The surface this antibody Fv covers on the nickel-type superoxide dismutase maturation protease from Chloroflexota is built from strands, loops and a little helix. Alanines and isoleucines on the strands form a nonpolar patch, with acidic and basic residues nearby.

Target sequence: MEGELPRSGWREMALWLIRRRRLFRVTGDSMTPTLMSGAVVMLDPRAYRSRRPQEDEIVVTRHPRNTGLQIVKRVAAVIESRTESSAPSIGLILASDNAAAGADSRTFGPVGLDLVLGKVVSCLRQ

Starting design: VH: EVQLVQSGAEVKKPGSSVKVSCKASGGSSDFYADSWVRQAPGQGLEWMGVIILLFGFTDYAQKFQGRVTITADESTSTAYMELSSLRSEDTAVYYCARRDFDGPRKSFDYWGQGTLVTVSS VL: NFMLTQPHSVSESPGKTVTISCTRSSGSITDNYVQWYQQRPGSAPTTVIYRNNNRPSGVPDRFSGSIDSSSNSASLTISGLKTEDEADYYCQSSESSTNNMVFGGGTKLTVL

Backbone model:
Amino acid sequence: MEGELPRSGWREMALWLIRRRRLFRVTGDSMTPTLMSGAVVMLDPRAYRSRRPQEDEIVVTRHPRNTGLQIVKRVAAVIESRTESSAPSIGLILASDNAAAGADSRTFGPVGLDLVLGKVVSCLRQ
Amino acid sequence: EVQLVQSGAEVKKPGSSVKVSCKASGGSSDFYADSWVRQAPGQGLEWMGVIILLFGFTDYAQKFQGRVTITADESTSTAYMELSSLRSEDTAVYYCARRDFDGPRKSFDYWGQGTLVTVSS
Amino acid sequence: NFMLTQPHSVSESPGKTVTISCTRSSGSITDNYVQWYQQRPGSAPTTVIYRNNNRPSGVPDRFSGSIDSSSNSASLTISGLKTEDEADYYCQSSESSTNNMVFGGGTKLTVL
């Protein structure tokens, strides 16, 4: 899609009732104008069971430096990172839609797949 | 608005190396990817590799692995592509292209003007 | 990995509409965004379409992009053709990692 997040319809509500969607409340302004603070979105927690996140998808992750905090960001790139002492790992370069607001990977670095909670697939209400 | 200005044309002998520079001006972001792409005469575009300077990340097309090195100098806002063990088939115009991660919904590639590298004996 | 196939050349008269196709050989065209570049003779490429169907500022609205998942292809459509549109056009996508650029073979557009 054109980076535009569709509104949740009856189909998304049905998926939520059968536990194929989770609700997530957006806080902060980092994803404006795409997602306003207080917006409620539908999260697909199974989106990445059999595939990696892709560029331009919106994800909810744990913050890598404060794992009790959940954040919503756009995937700007997917990179493979490696050290001599460990196997290669996949990192997400996360970016805010609002360049003036919020921390993103320029401050906390790439985010590992283990911290991804799911893909944002629709907006229930702004 | 980002403007990418590349170094001038070069004539090289087979077996030597070339280092092409790409200097950015006008941008306010340090959050971007710089790709290198070449085009042989009468041919299409061929990706060579990428650098994401902020994270020290590089990746290269398998065809060029071992011959290409992409680097950058933060202090001069300049990216470099070095290609070694040159052959006549490396004669091409070499481009840098930048995609900014800042404001990702509006991100598209800006291209440098190109650098002709001629490899002749 | 995959290939992007474009027609070698297309031609059309000024004022008419042309469509340039870009067909993905394996995987889905919808897996990654498609960009379109215009390259005039002797010049560097410039982006005319990004993220399937978005235009950079300064690109005329007669340039449009579309995706057809049934034929596994992307298309660049140029309406109201002008002689200045005569150029080579490349589609570009990425593999899943988004680190690389996969280019189509290019299409020479002639405006007769």

All structures and binding effects here are computed predictions, not laboratory measurements. Numbering runs sequentially along each chain. Antibody residues are marked heavy or light, and unmarked residues belong to the target.

At the start, heavy F31, I52, F55 and F101 gather around the target's I93. Heavy R99 forms a salt bridge with E55, light R51 with D56, and heavy D102 with R106. This design is the first reference, and each mutant is built on and compared with the reference of the moment.

Heavy F101N with light R51N scores far below the reference. No reliable pose emerges, so only the old contacts can be read. The phenylalanine lies against A76, A77 and I93, the arginine pairs with D56, and a short, neutral asparagine is probably a poor substitute in either role.

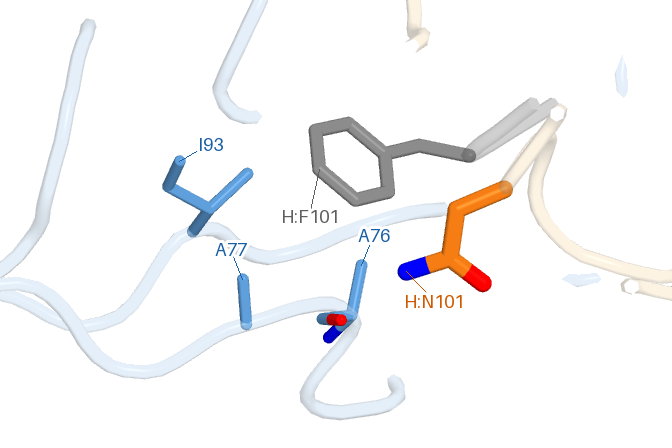
Heavy F101N overlaid on the reference pose near A76, A77 and I93, with the old side chain gray, the new one orange and target residues blue. In every panel, a dashed line is a polar contact in that particular model; the text counts only contacts that most of the models share.

Light N32D with light S96G is computed to be strongly favorable. The serine only grazes P53, whereas the glycine makes a backbone hydrogen bond to R52, perhaps because it lets the loop bend more freely. Light D32 comes just within reach of Q54. Nearby, light Y33 trades its hydrogen bond to D56 for one to the E55 backbone and settles against Q54. Both mutations carry forward in the new reference.

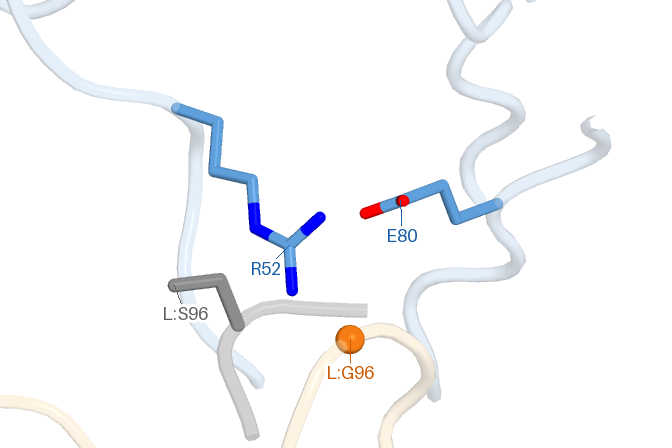
Light S96G near R52 and E80, with the earlier binder overlaid on the new pose.

Heavy F55M, light D32N and light G96H together score level with the reference, which is kept. Methionine covers the same I93, S105, G109 and P110 as the ring, and light 32 still skims Q54. Histidine retains the backbone bond to R52, so that bond does not require glycine. It also hydrogen-bonds to E80, a gain possibly offset by lost packing at heavy P104.

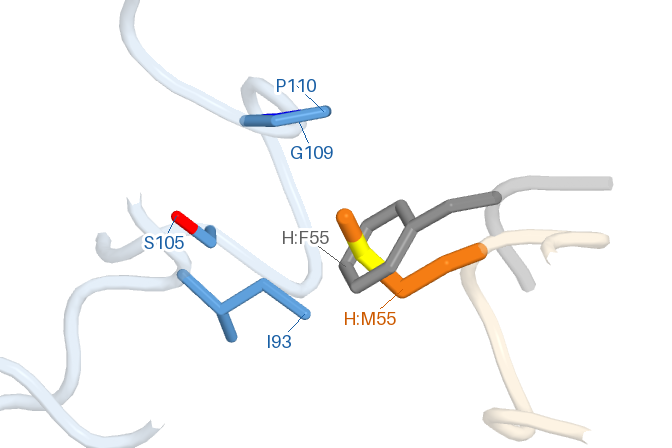
Heavy F55M beside I93, S105, G109 and P110.

Heavy R99K, heavy D102T and light T98D are expected to help, and this mutant becomes the reference. Lysine preserves the E55 salt bridge, while threonine gives up the one to R106. Light D98 keeps the hydrogen bonds to the V78 backbone but brings a like charge near E55. These local changes hardly explain the gain. It may arise elsewhere, as light R51 adds a bridge to E55 and heavy F57 spreads onto E80 and S81.

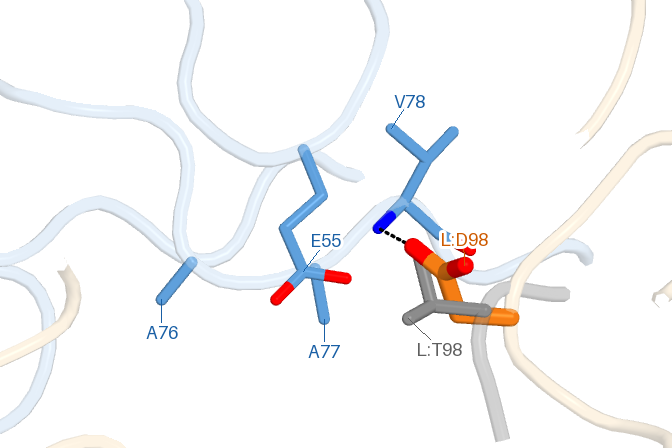
Light T98D with E55, A76, A77 and V78.

The mutant carrying heavy F57K, heavy T102F and light N53W is computed to be strongly unfavorable. The new phenylalanine reaches I93, A95 and R106, but lysine loses most of the old ring's contact with I79, E80 and S81, and tryptophan only brushes E2. The pose shifts, and heavy F31, L54 and F55 each lose some packing, which suggests that added bulk may displace neighbors.

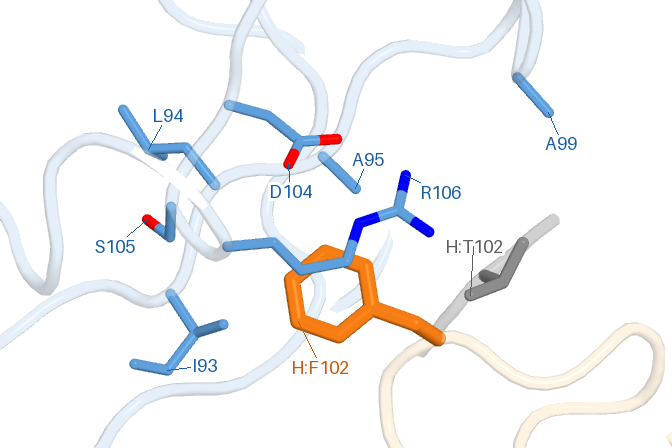
Heavy T102F among I93, A95, A99 and R106.

Combining heavy K99Y, light R51N and light S97L is expected to hurt badly. The complex cannot be modelled with confidence. Light S97 has only glancing contacts to lose, so the likelier cause is removal of both positive charges that pair with the acidic cluster of E2, E55 and D56.

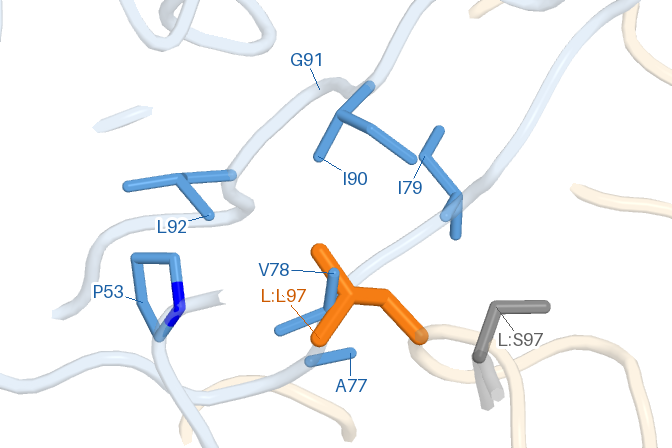
Light S97L overlaid on the reference pose near P53, V78, I79 and L92.

Heavy F57T, heavy R105H and light R51Y score far below the reference and yield no dependable structure. In the reference, heavy F57 covers I79 to S81, heavy R105 rests on R74 and D97, and light R51 bridges the acidic cluster. Disturbing any of these could contribute.

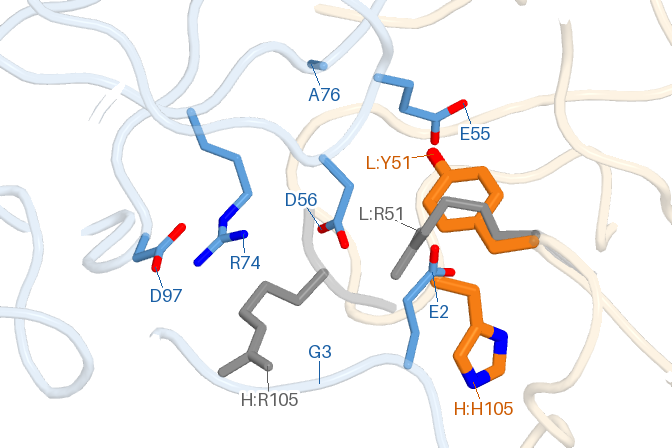
Heavy R105H and light R51Y overlaid on the reference pose near E2, E55, D56, R74 and D97.

With heavy F31M, heavy F101Y and light D31Y, the computed effect is strongly unfavorable. Methionine keeps most of the old contacts but loses S105, and light 31 remains peripheral. Heavy Y101 holds A76 and A77 but leaves I93, perhaps because its hydroxyl is hard to accommodate on a nonpolar patch.

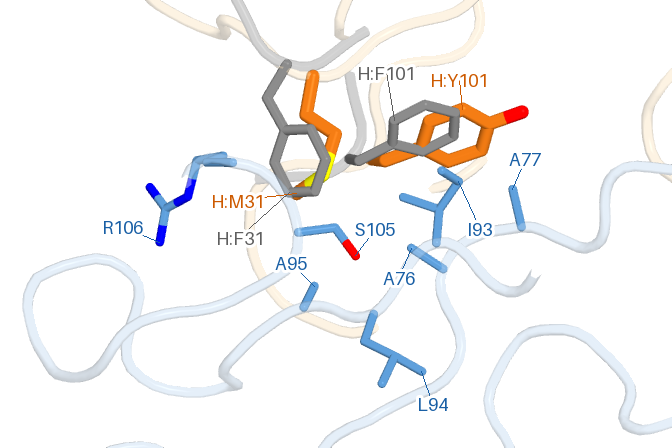
Heavy F31M and heavy F101Y with A76, A77, I93, A95, S105 and R106.

Heavy F57M paired with heavy K99H is expected to hurt severely. No trustworthy pose is available. Histidine, shorter than lysine and mostly neutral, probably cannot sustain the E55 salt bridge, and methionine lacks the flat face that lies along I79 to S81.

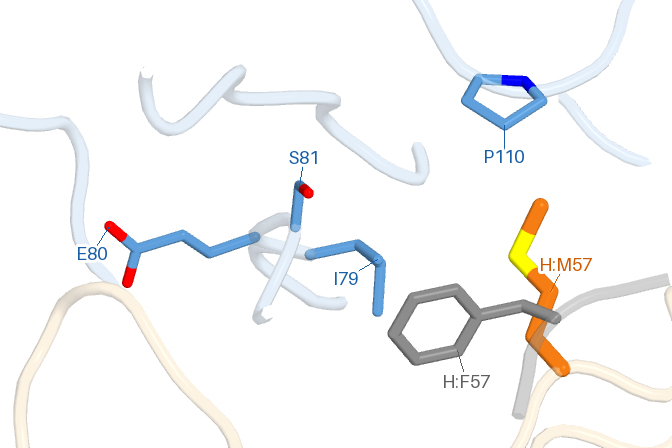
Heavy F57M overlaid on the reference pose near I79, E80, S81 and P110.

Light D32E with light Y33V scores below the reference. Either acid merely skims Q54. Valine still touches E55 but loses the tyrosine's packing on Q54 and its hydrogen bond to the E55 backbone, and light R51 lets go of its E55 bridge. A new bridge from heavy R105 to D56 apparently does not compensate.

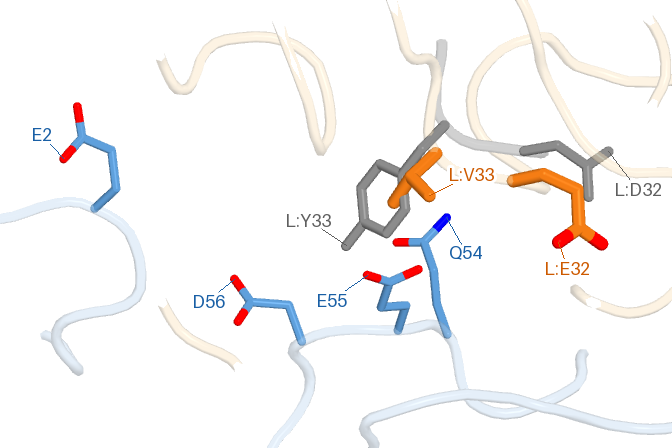
Light Y33V and light D32E beside E2, Q54, E55 and D56.

Heavy S107N with light R51N is computed to be unfavorable. Both asparagines hydrogen-bond to E55, which the serine scarcely reaches, but the arginine's bridges to E2, E55 and D56 disappear. Heavy P104 and R105 also lose some packing. Neutral hydrogen bonds seem an inadequate exchange for charge pairing here.

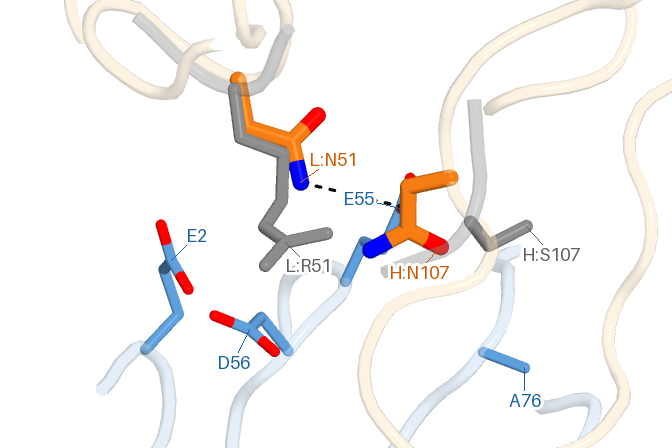
Light R51N and heavy S107N with E2, E55, D56 and A76.

A mutant with heavy F101D, light R55L and light N99F scores far below the reference. Its pose is uncertain. Aspartate would put a charge against A76, A77 and I93, where shedding water is likely costly, and phenylalanine cannot reproduce the hydrogen bond from light N99 to the E80 backbone. Light R55 has only a faint contact with M1 to lose.

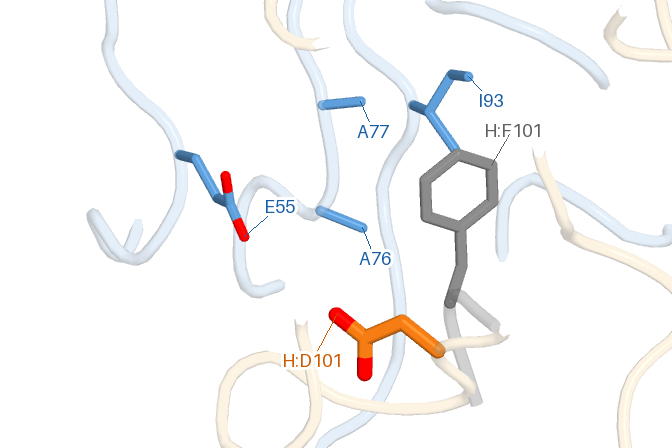
Heavy F101D overlaid on the reference pose near E55, A76, A77 and I93.

Heavy D30N, heavy G56D and light N99V are computed to be about neutral, leaving the reference in place. Neither heavy position has a lasting target contact before or after. Valine forfeits the bond to the E80 backbone, but light S97 takes it up and light D98 bridges to R52, which may balance the loss.

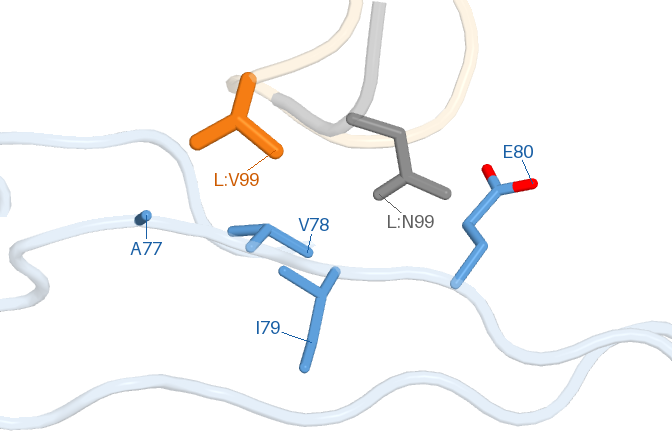
Light N99V alongside A77, V78, I79 and E80.

Little change is expected from heavy T102D, light T30S and light Y33R, and the reference stands. Aspartate restores the R106 bridge and light S30 makes a backbone hydrogen bond to Q54, while light R51 loses its bridge to E55. Light R33 reproduces the tyrosine's packing and hydrogen bond, suggesting that reach and a donor group matter more than a ring.

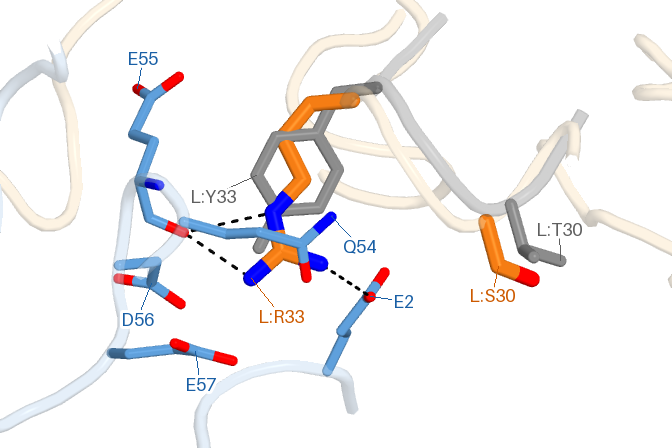
Light Y33R and light T30S near E2, Q54, E55, D56 and E57.

Heavy T102L, light R51T and light G96Y are computed to be highly unfavorable, and no convincing pose is found. Threonine removes the charge facing the acidic cluster. The larger residues at heavy 102, near A99 and R106, and at light 96, near R52, may also crowd the interface.

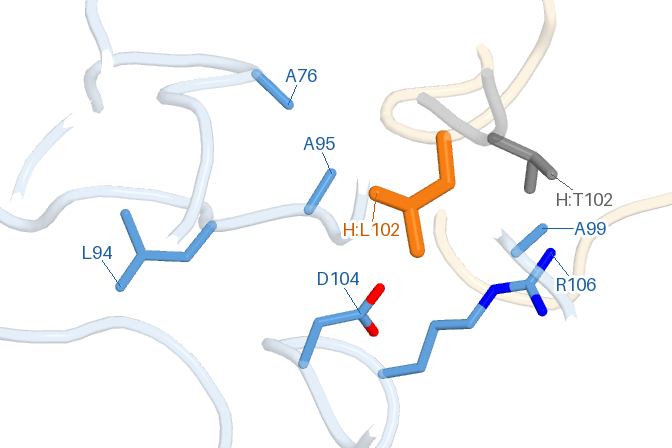
Heavy T102L overlaid on the reference pose near A95, A99, D104 and R106.

The best design overall carries light N32D, S96G and T98D with heavy R99K and D102T. Its predicted binding is far better than that of the start, and its interface is modelled with confidence.

Final design: VH: EVQLVQSGAEVKKPGSSVKVSCKASGGSSDFYADSWVRQAPGQGLEWMGVIILLFGFTDYAQKFQGRVTITADESTSTAYMELSSLRSEDTAVYYCARKDFTGPRKSFDYWGQGTLVTVSS VL: NFMLTQPHSVSESPGKTVTISCTRSSGSITDDYVQWYQQRPGSAPTTVIYRNNNRPSGVPDRFSGSIDSSSNSASLTISGLKTEDEADYYCQSSEGSDNNMVFGGGTKLTVL

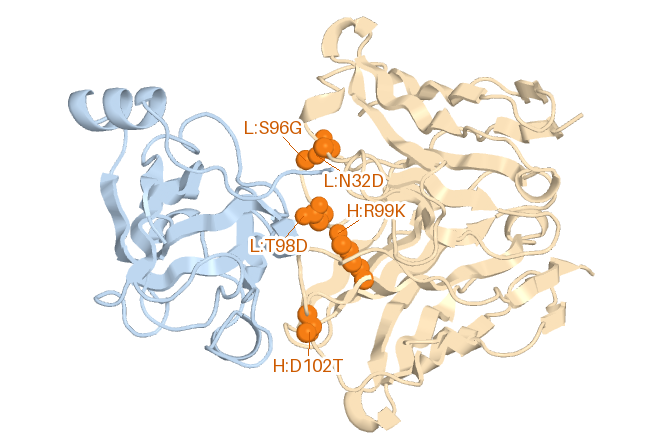
The final complex, with the target pale blue, the binder pale orange and side chains that differ from the start as orange spheres.

The predictions favor a binder that covers the nonpolar patch and brings positive charge to the acidic cluster, although each position's role is inferred from mutations made in groups. The patch suits large hydrophobic side chains: phenylalanines at heavy 31, 55 and 101 around I93, and at heavy 57 along I79 to S81, with methionine apparently tolerated at heavy 55. The acidic cluster suits arginine at light 51 and lysine or arginine at heavy 99, supported by a long hydrogen-bond donor such as tyrosine or arginine at light 33. Light 96 and 98 add backbone hydrogen bonds to R52 and V78, and heavy 102 does best with a small polar residue.

The predictions disfavor combinations that neutralize light 51 or heavy 99, put a polar group at heavy 101, remove the ring at heavy 57, shorten light 33 or place a bulky hydrophobic residue at heavy 102.